The surface this nanobody covers is largely helical, with hydrophobic patches set among charged and polar side chains. It belongs to the target, a DUF2019 domain-containing protein from Bacillaceae.

Target sequence: MKNEKALLDYISLARTYSDSQERGDFTKSNKAADRLRNMMKKIQSDPLMAKQMIDSLMTHTDPNVLTWTSILAFDMNYRKKEFAHILKSIAKDKSIGMQQLEAEMVLKEIYHIHFLSKH

Starting nanobody: QVQLVETGGGLVQAGGSLRLSCAASGNTSSIGLTGWYRQAPGKQRELVAAIFSDGSTKYADSVQGRFTISRDNAKNAVYLQMNSLTPEDTAVYFCNAQVLERGSGYSLYSYWGQGTQVTVSS

The predicted pose of the binder on its target:
Amino acid sequence: MKNEKALLDYISLARTYSDSQERGDFTKSNKAADRLRNMMKKIQSDPLMAKQMIDSLMTHTDPNVLTWTSILAFDMNYRKKEFAHILKSIAKDKSIGMQQLEAEMVLKEIYHIHFLSKH
Amino acid sequence: QVQLVETGGGLVQAGGSLRLSCAASGNTSSIGLTGWYRQAPGKQRELVAAIFSDGSTKYADSVQGRFTISRDNAKNAVYLQMNSLTPEDTAVYFCNAQVLERGSGYSLYSYWGQGTQVTVSS
């Protein structure tokens, strides 16, 4: 019940963030980013909640949600291989643009997987 | 949180040059990616150029060879040098920063600036 509310709040806030970015409402987008930052810190401090959220969000269709969840998956040392594959798929989709760059950054900086050094 | 301020926009004649600056302030220590995006009236916002913390860059096909993105870590600033401008480059240009904080865990945030107008007249 507490974990279900946290999941719904996270998804709702991630949607606000994504929608406001698409509309170019960057004041709202920047505020949503700050609120997501605070929520993520709380989730990270509760590993049971974090793992339940990772399991629930792994099949989500929004690349923003998947990329944010991949960071949580890394921190929890939980389903990291699966999210590495998801991130690679997002990063290779040229039609996404900013989402591709964000996924590539997470692969480089967090997962330590170098896209540009592949042959 | 991070605040981004774009400067350097303005009116220029076709064939001219402009240099845009994106100055970051606040909790800037962990910016992993900075990008320039632009939006012309009636069009979707598009990536122009991006620079990763490791110095690697990406450019939209439409600006490759004409625009150069660079970074000054001492000033927490990212620049977009725009050469050989055409009226099709007319747009509001936005700076975006992807901030990766490291602490007891990782956090990722995306912040945007207010935009700066670039107008290229024929």

All structures and binding outcomes here are computed predictions, not measurements. Numbering is sequential along each chain and follows no antibody scheme. Each round makes swaps in the template, the best design so far. Residues are the binder's unless introduced as the target's.

Q: In CDR2, S53 hydrogen-bonds to target E109, which also forms a salt bridge with the binder's R102 in CDR3. Would S53Y+R102K help or hurt the interaction?

A: Neither, really, in the prediction, so the template stays. Y53 only grazes target E109, and K102 finds no steady partner. The original polar links seem dispensable, though a new hydrogen bond from Y109 to target R37 may compensate.

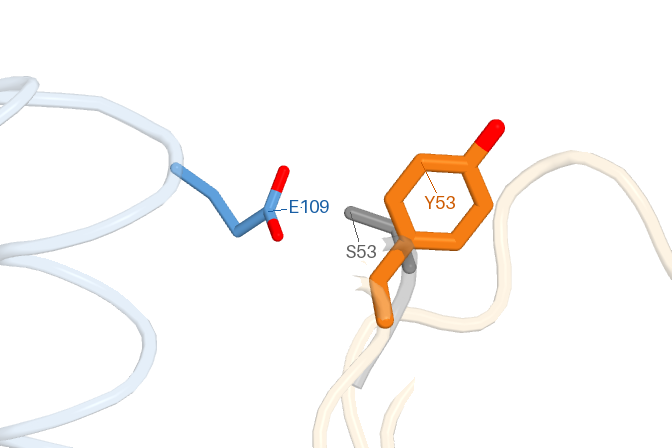
S53Y is shown with the old side chain in gray, the new in orange and target E109 in blue. Throughout, dashed lines are the polar contacts of just the one model drawn; a bond that most other predictions lack is treated as absent in the text.

Q: G32 in CDR1 brushes target M105. Y106 in CDR3 rests on target F74 and I110, with backbone hydrogen bonds to target Q44 and D75. What is the binding consequence of G32A+Y106P?

A: Predicted binding is enhanced, and both swaps enter the template. A32 remains peripheral, while P106 keeps the bond to target Q44 and lies against target I71 and D75. Proline restricts the backbone and may steady the loop, although its effect cannot be separated from alanine's.

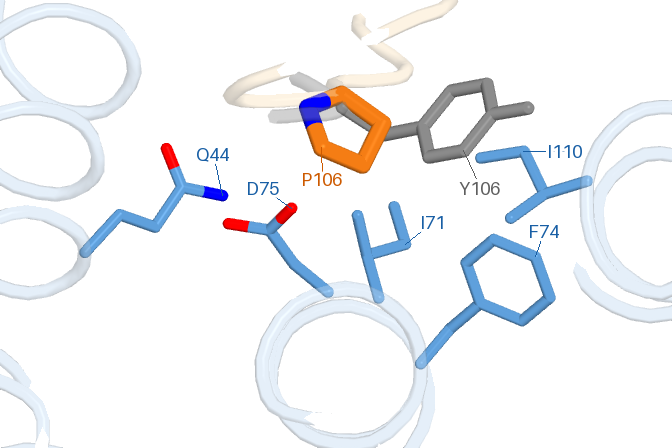
Y106P is shown with target Q44, I71, F74, D75 and I110.

Q: L33 in CDR1 contacts target L101 and M105, while S107 in CDR3 skims target R37 and I71. Is binding impaired by L33I+S107Y?

A: Yes, severely in the prediction. Y107 packs against target M40 and I71, but I33 and F52 lose target L101, and P106 loses its bond to target Q44. Isoleucine's earlier branching or tyrosine's bulk may disturb the neighbouring fit.

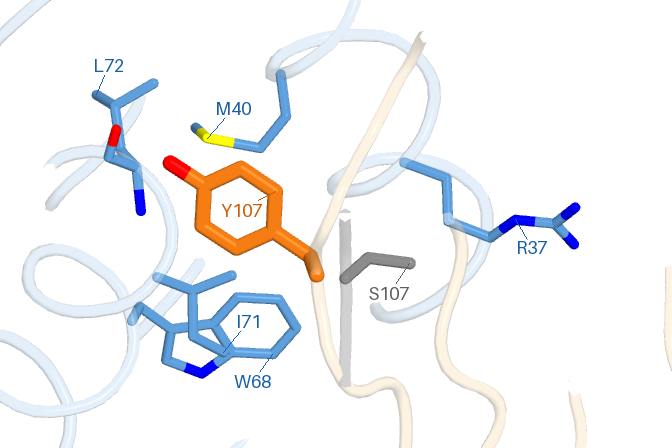
S107Y is shown with target R37, M40, W68 and I71.

Q: In CDR3, L108 touches target I71 and M105, and Y109 touches target A33, R37 and W68. Were the binder to carry L108Y+Y109L, how would it fare?

A: It is predicted to fare worse than the template. L109 keeps the same partners, but Y108 trades its own for target I110, and P106 loses target Q44 and D75. The ring may not fit where leucine sat.

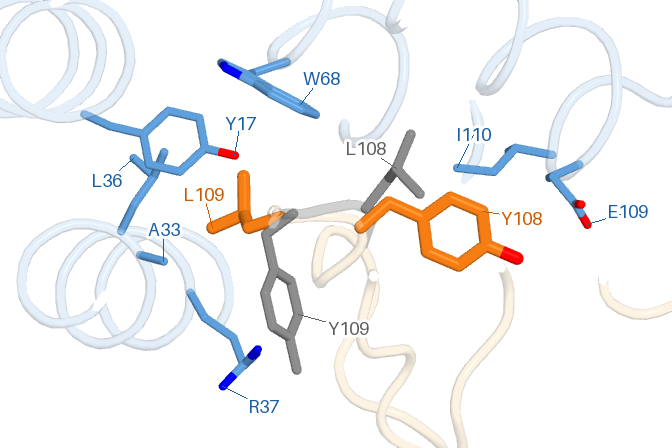
L108Y+Y109L is shown with target A33, R37, W68 and I110.

Q: D54 in CDR2 forms a salt bridge with target K108, and the binder's L108 sits against target I71 and M105. Does D54P+L108I tend to improve or spoil binding?

A: It is predicted to spoil it badly. I108 retains those partners, but P54 has no lasting contact, and P106 loses its bond to target Q44. The missing charge, a constrained CDR2 or isoleucine's shape could each contribute.

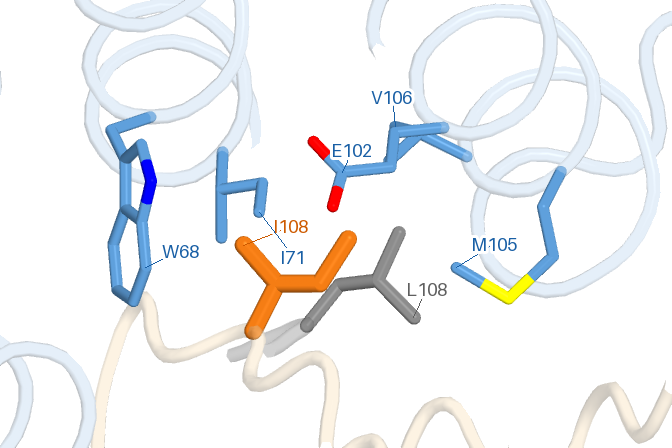
L108I is shown with target W68, I71, M105 and V106.

Q: With L108 on target I71 and M105, and Y109 on target A33, R37 and W68, would L108W+Y109F help or hurt?

A: It is expected to hurt. W108 adds target E109, and F109 exchanges target A33 for L36. P106 again loses its bond to target Q44, suggesting that the loop adjusts unfavorably to the larger ring.

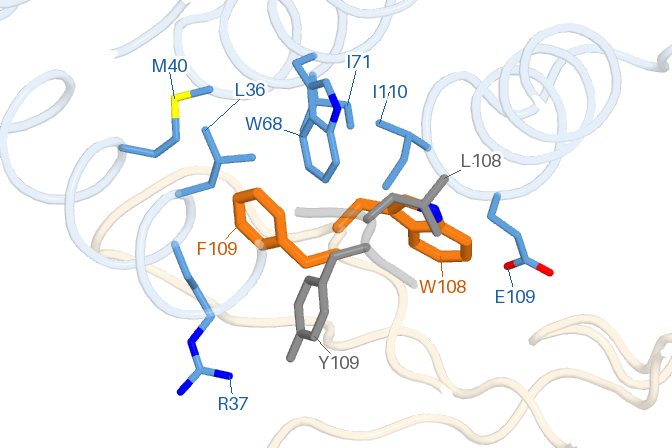
L108W+Y109F is shown with target L36, R37, W68, I71 and E109.

Q: D54 pairs with target K108. S110 in CDR3 has a backbone hydrogen bond to target Y17 and also bonds to target E102. What does D54E+S110A do to binding?

A: Predicted binding is reduced. E54 preserves the salt bridge, whereas A110 loses both bonds and makes only glancing contacts. Removing serine's hydroxyl is a plausible cause, though the swaps are not tested apart.

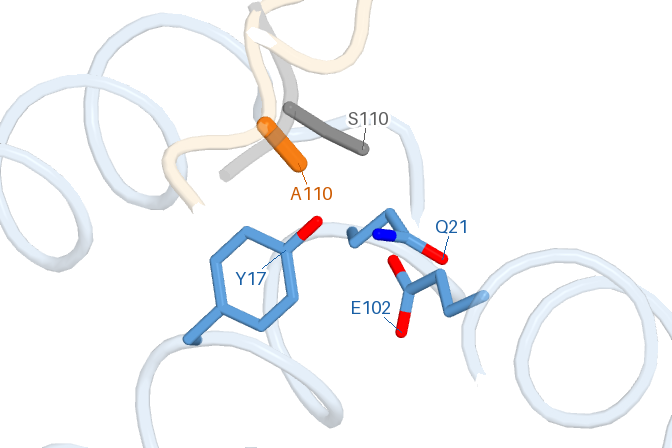
S110A is shown with target Y17, Q21 and E102.

Q: E101 in CDR3 forms a salt bridge with target R37, while S110 bonds to target Y17 and E102. Is binding impaired by E101L+S110Y?

A: Yes, the predicted loss is large. L101 still touches target R37, and Y110 lies against target Y17, W68 and E102. Packing replaces the salt bridge and hydrogen bonds, probably a poor trade beside charged residues.

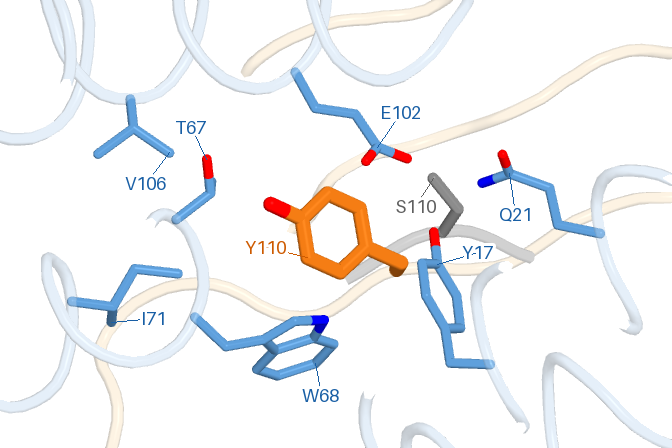
S110Y is shown with target Y17, W68 and E102.

Q: L100 in CDR3 leans on target E109 and I110, and E101 pairs with target R37. How would a binder carrying L100H+E101Y fare?

A: Far worse than the template, by prediction. H100 keeps only target I110, and Y101 touches target R37 without a salt bridge. Both replacements of E101 so far remove its charge, which suggests that the acid matters.

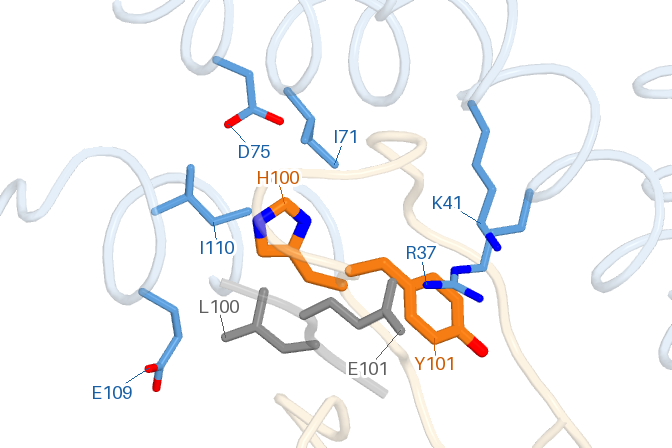
L100H+E101Y is shown with target R37, K41, E109 and I110.

Q: In CDR3, G105 lightly touches target Q44 and D75, and S107 skims target R37 and I71. Does G105S+S107L tend to improve or spoil binding?

A: It improves predicted binding, and both swaps join the template. S105 makes a backbone hydrogen bond to target K41, and L107 nestles among target R37, M40, K41 and W68. Leucine plausibly fills a patch lined partly by the hydrocarbon stems of the basic residues, though serine may share the credit.

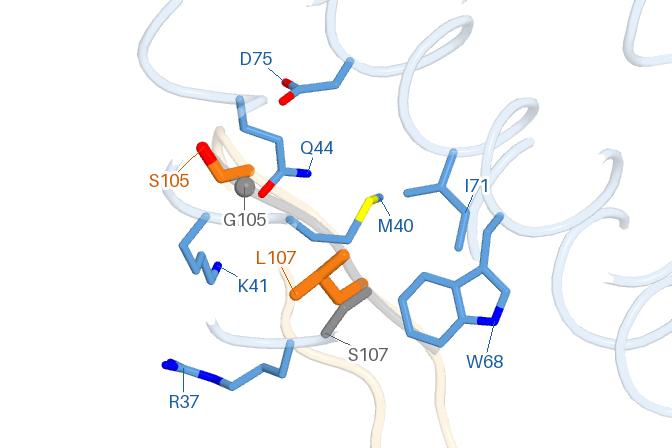
G105S+S107L is shown with target R37, M40, K41 and W68.

Q: L108 now contacts target M105 and V106. Y111 in CDR3 lies on target N30 and D34, hydrogen-bonding to the latter. Would L108T+Y111F help or hurt?

A: It is predicted to hurt greatly. T108 keeps only target M105, F111 has no stable contact, and the binder shifts, breaking framework bonds from Q1 to target D34 and from R45 to target Q21. Tyrosine's hydroxyl may help orient the binder, while threonine offers less hydrophobic surface than leucine.

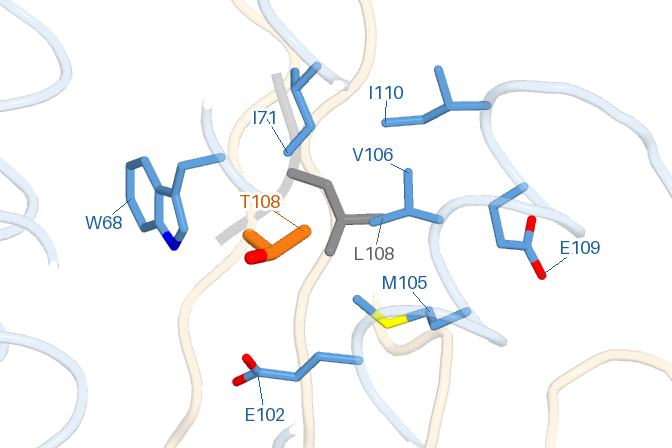
L108T is shown with target I71, M105 and V106.

Q: S104 in CDR3 just reaches target D75, and Y109 rests on target R37 and W68. What is the binding consequence of S104W+Y109L?

A: Modelled binding is sharply reduced. W104 meets target Q44 and L109 adds target Y17, A33 and L36, while L100 loses target E109 and P106 loses target F74. These mixed changes do not explain so large a drop.

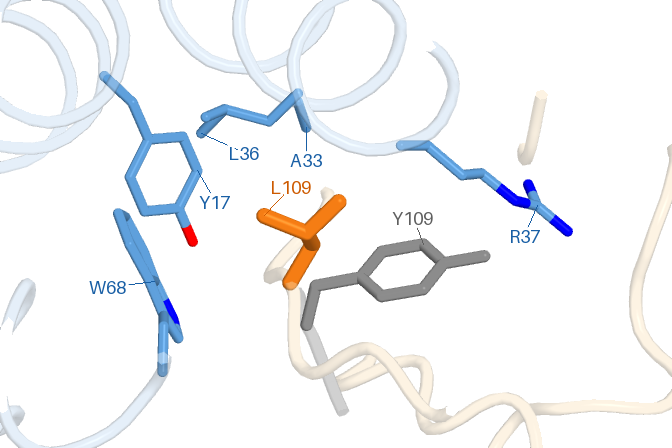
Y109L is shown with target Y17, A33, L36, R37 and W68.

Q: K58 in CDR2 touches target H119, and Y111 engages target N30 and D34. Is binding impaired by K58V+Y111D?

A: Yes, predicted binding is impaired. The binder repositions, with V58 on target L101 and D111 only brushing target F26 and N30. Aspartate is probably too short to replace tyrosine, and target D34 may repel it.

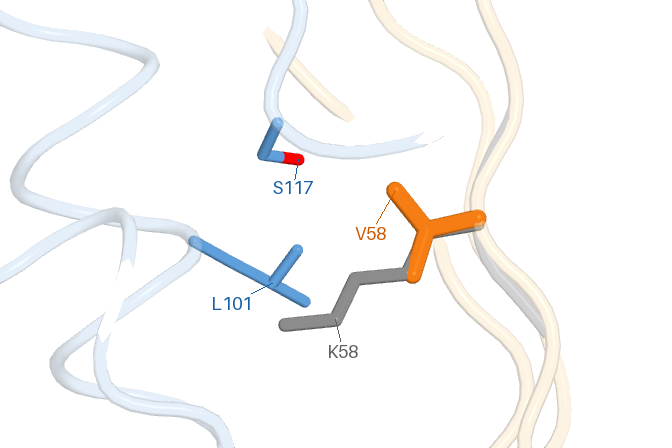
K58V is shown with target L101 and S117, the old binder overlaid on the new pose.

Q: S105 has a backbone hydrogen bond to target K41, and Y111 holds target N30 and D34. Were the binder to carry S105D+Y111T, how would it fare?

A: It is expected to fare worse than the template. D105 gains salt bridges to target R37 and K41, but T111 makes no steady contact and the binder moves again. Every replacement of Y111 has accompanied such a shift, suggesting an anchoring role that the new bridges cannot offset.

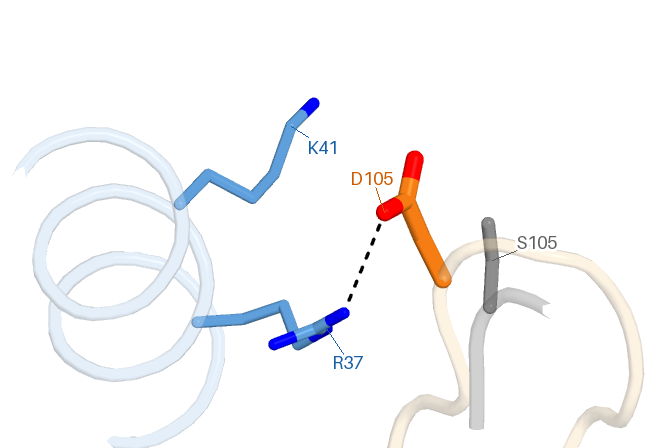
S105D is shown with target R37 and K41, the old binder overlaid on the new pose.

Q: L107 sits among target R37, M40, K41 and W68, and S110 has a backbone hydrogen bond to target Y17. Does L107Y+S110W tend to improve or spoil binding?

A: It spoils predicted binding severely. Y107 keeps only target M40 of those partners and bonds to target Q44. W110 presses on target Y17, E102 and M105, while L100 and R102 lose their contacts. The large rings may displace CDR3, consistent with the earlier tyrosines at both positions.

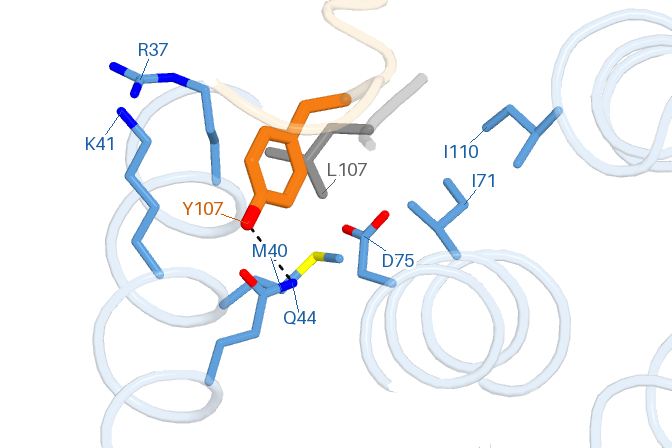
L107Y is shown with target R37, M40, K41 and Q44.

The best design carries G32A+G105S+Y106P+S107L. It is predicted to bind far better than the start, with a confidently modelled interface.

Final sequence: QVQLVETGGGLVQAGGSLRLSCAASGNTSSIALTGWYRQAPGKQRELVAAIFSDGSTKYADSVQGRFTISRDNAKNAVYLQMNSLTPEDTAVYFCNAQVLERGSSPLLYSYWGQGTQVTVSS

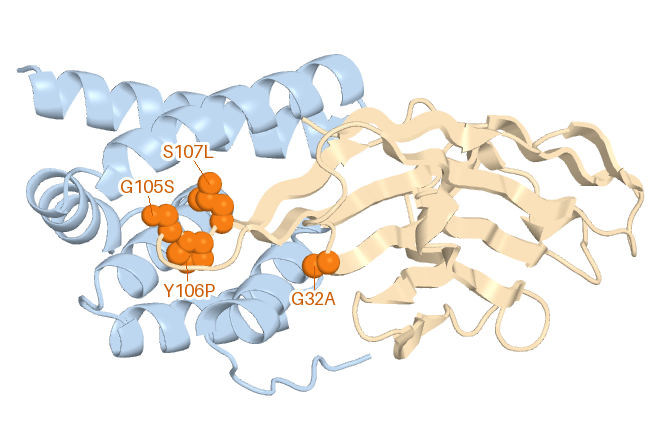
The final complex shows the target in pale blue, the binder in pale orange and the changed side chains as orange spheres.

The predictions favor an interface carried mainly by CDR3, supported by framework R45, F94 and W112 around target F26. They favor proline at 106 near target F74 and I110, leucine at 107 against target M40 and W68, and leucine at 108 on target M105 and V106, with small residues at 32 and 105. They also favor keeping an acid at 101 for target R37 and K41, tyrosine at 109 on target R37 and W68, serine at 110 beside target Y17, and tyrosine at 111 bonded to target D34.

They disfavor large rings at 107, 108 and 110, removal of the charge at 101, and replacement of Y111, even when new contacts appear elsewhere. Because the swaps come in pairs, each single-position preference remains an inference.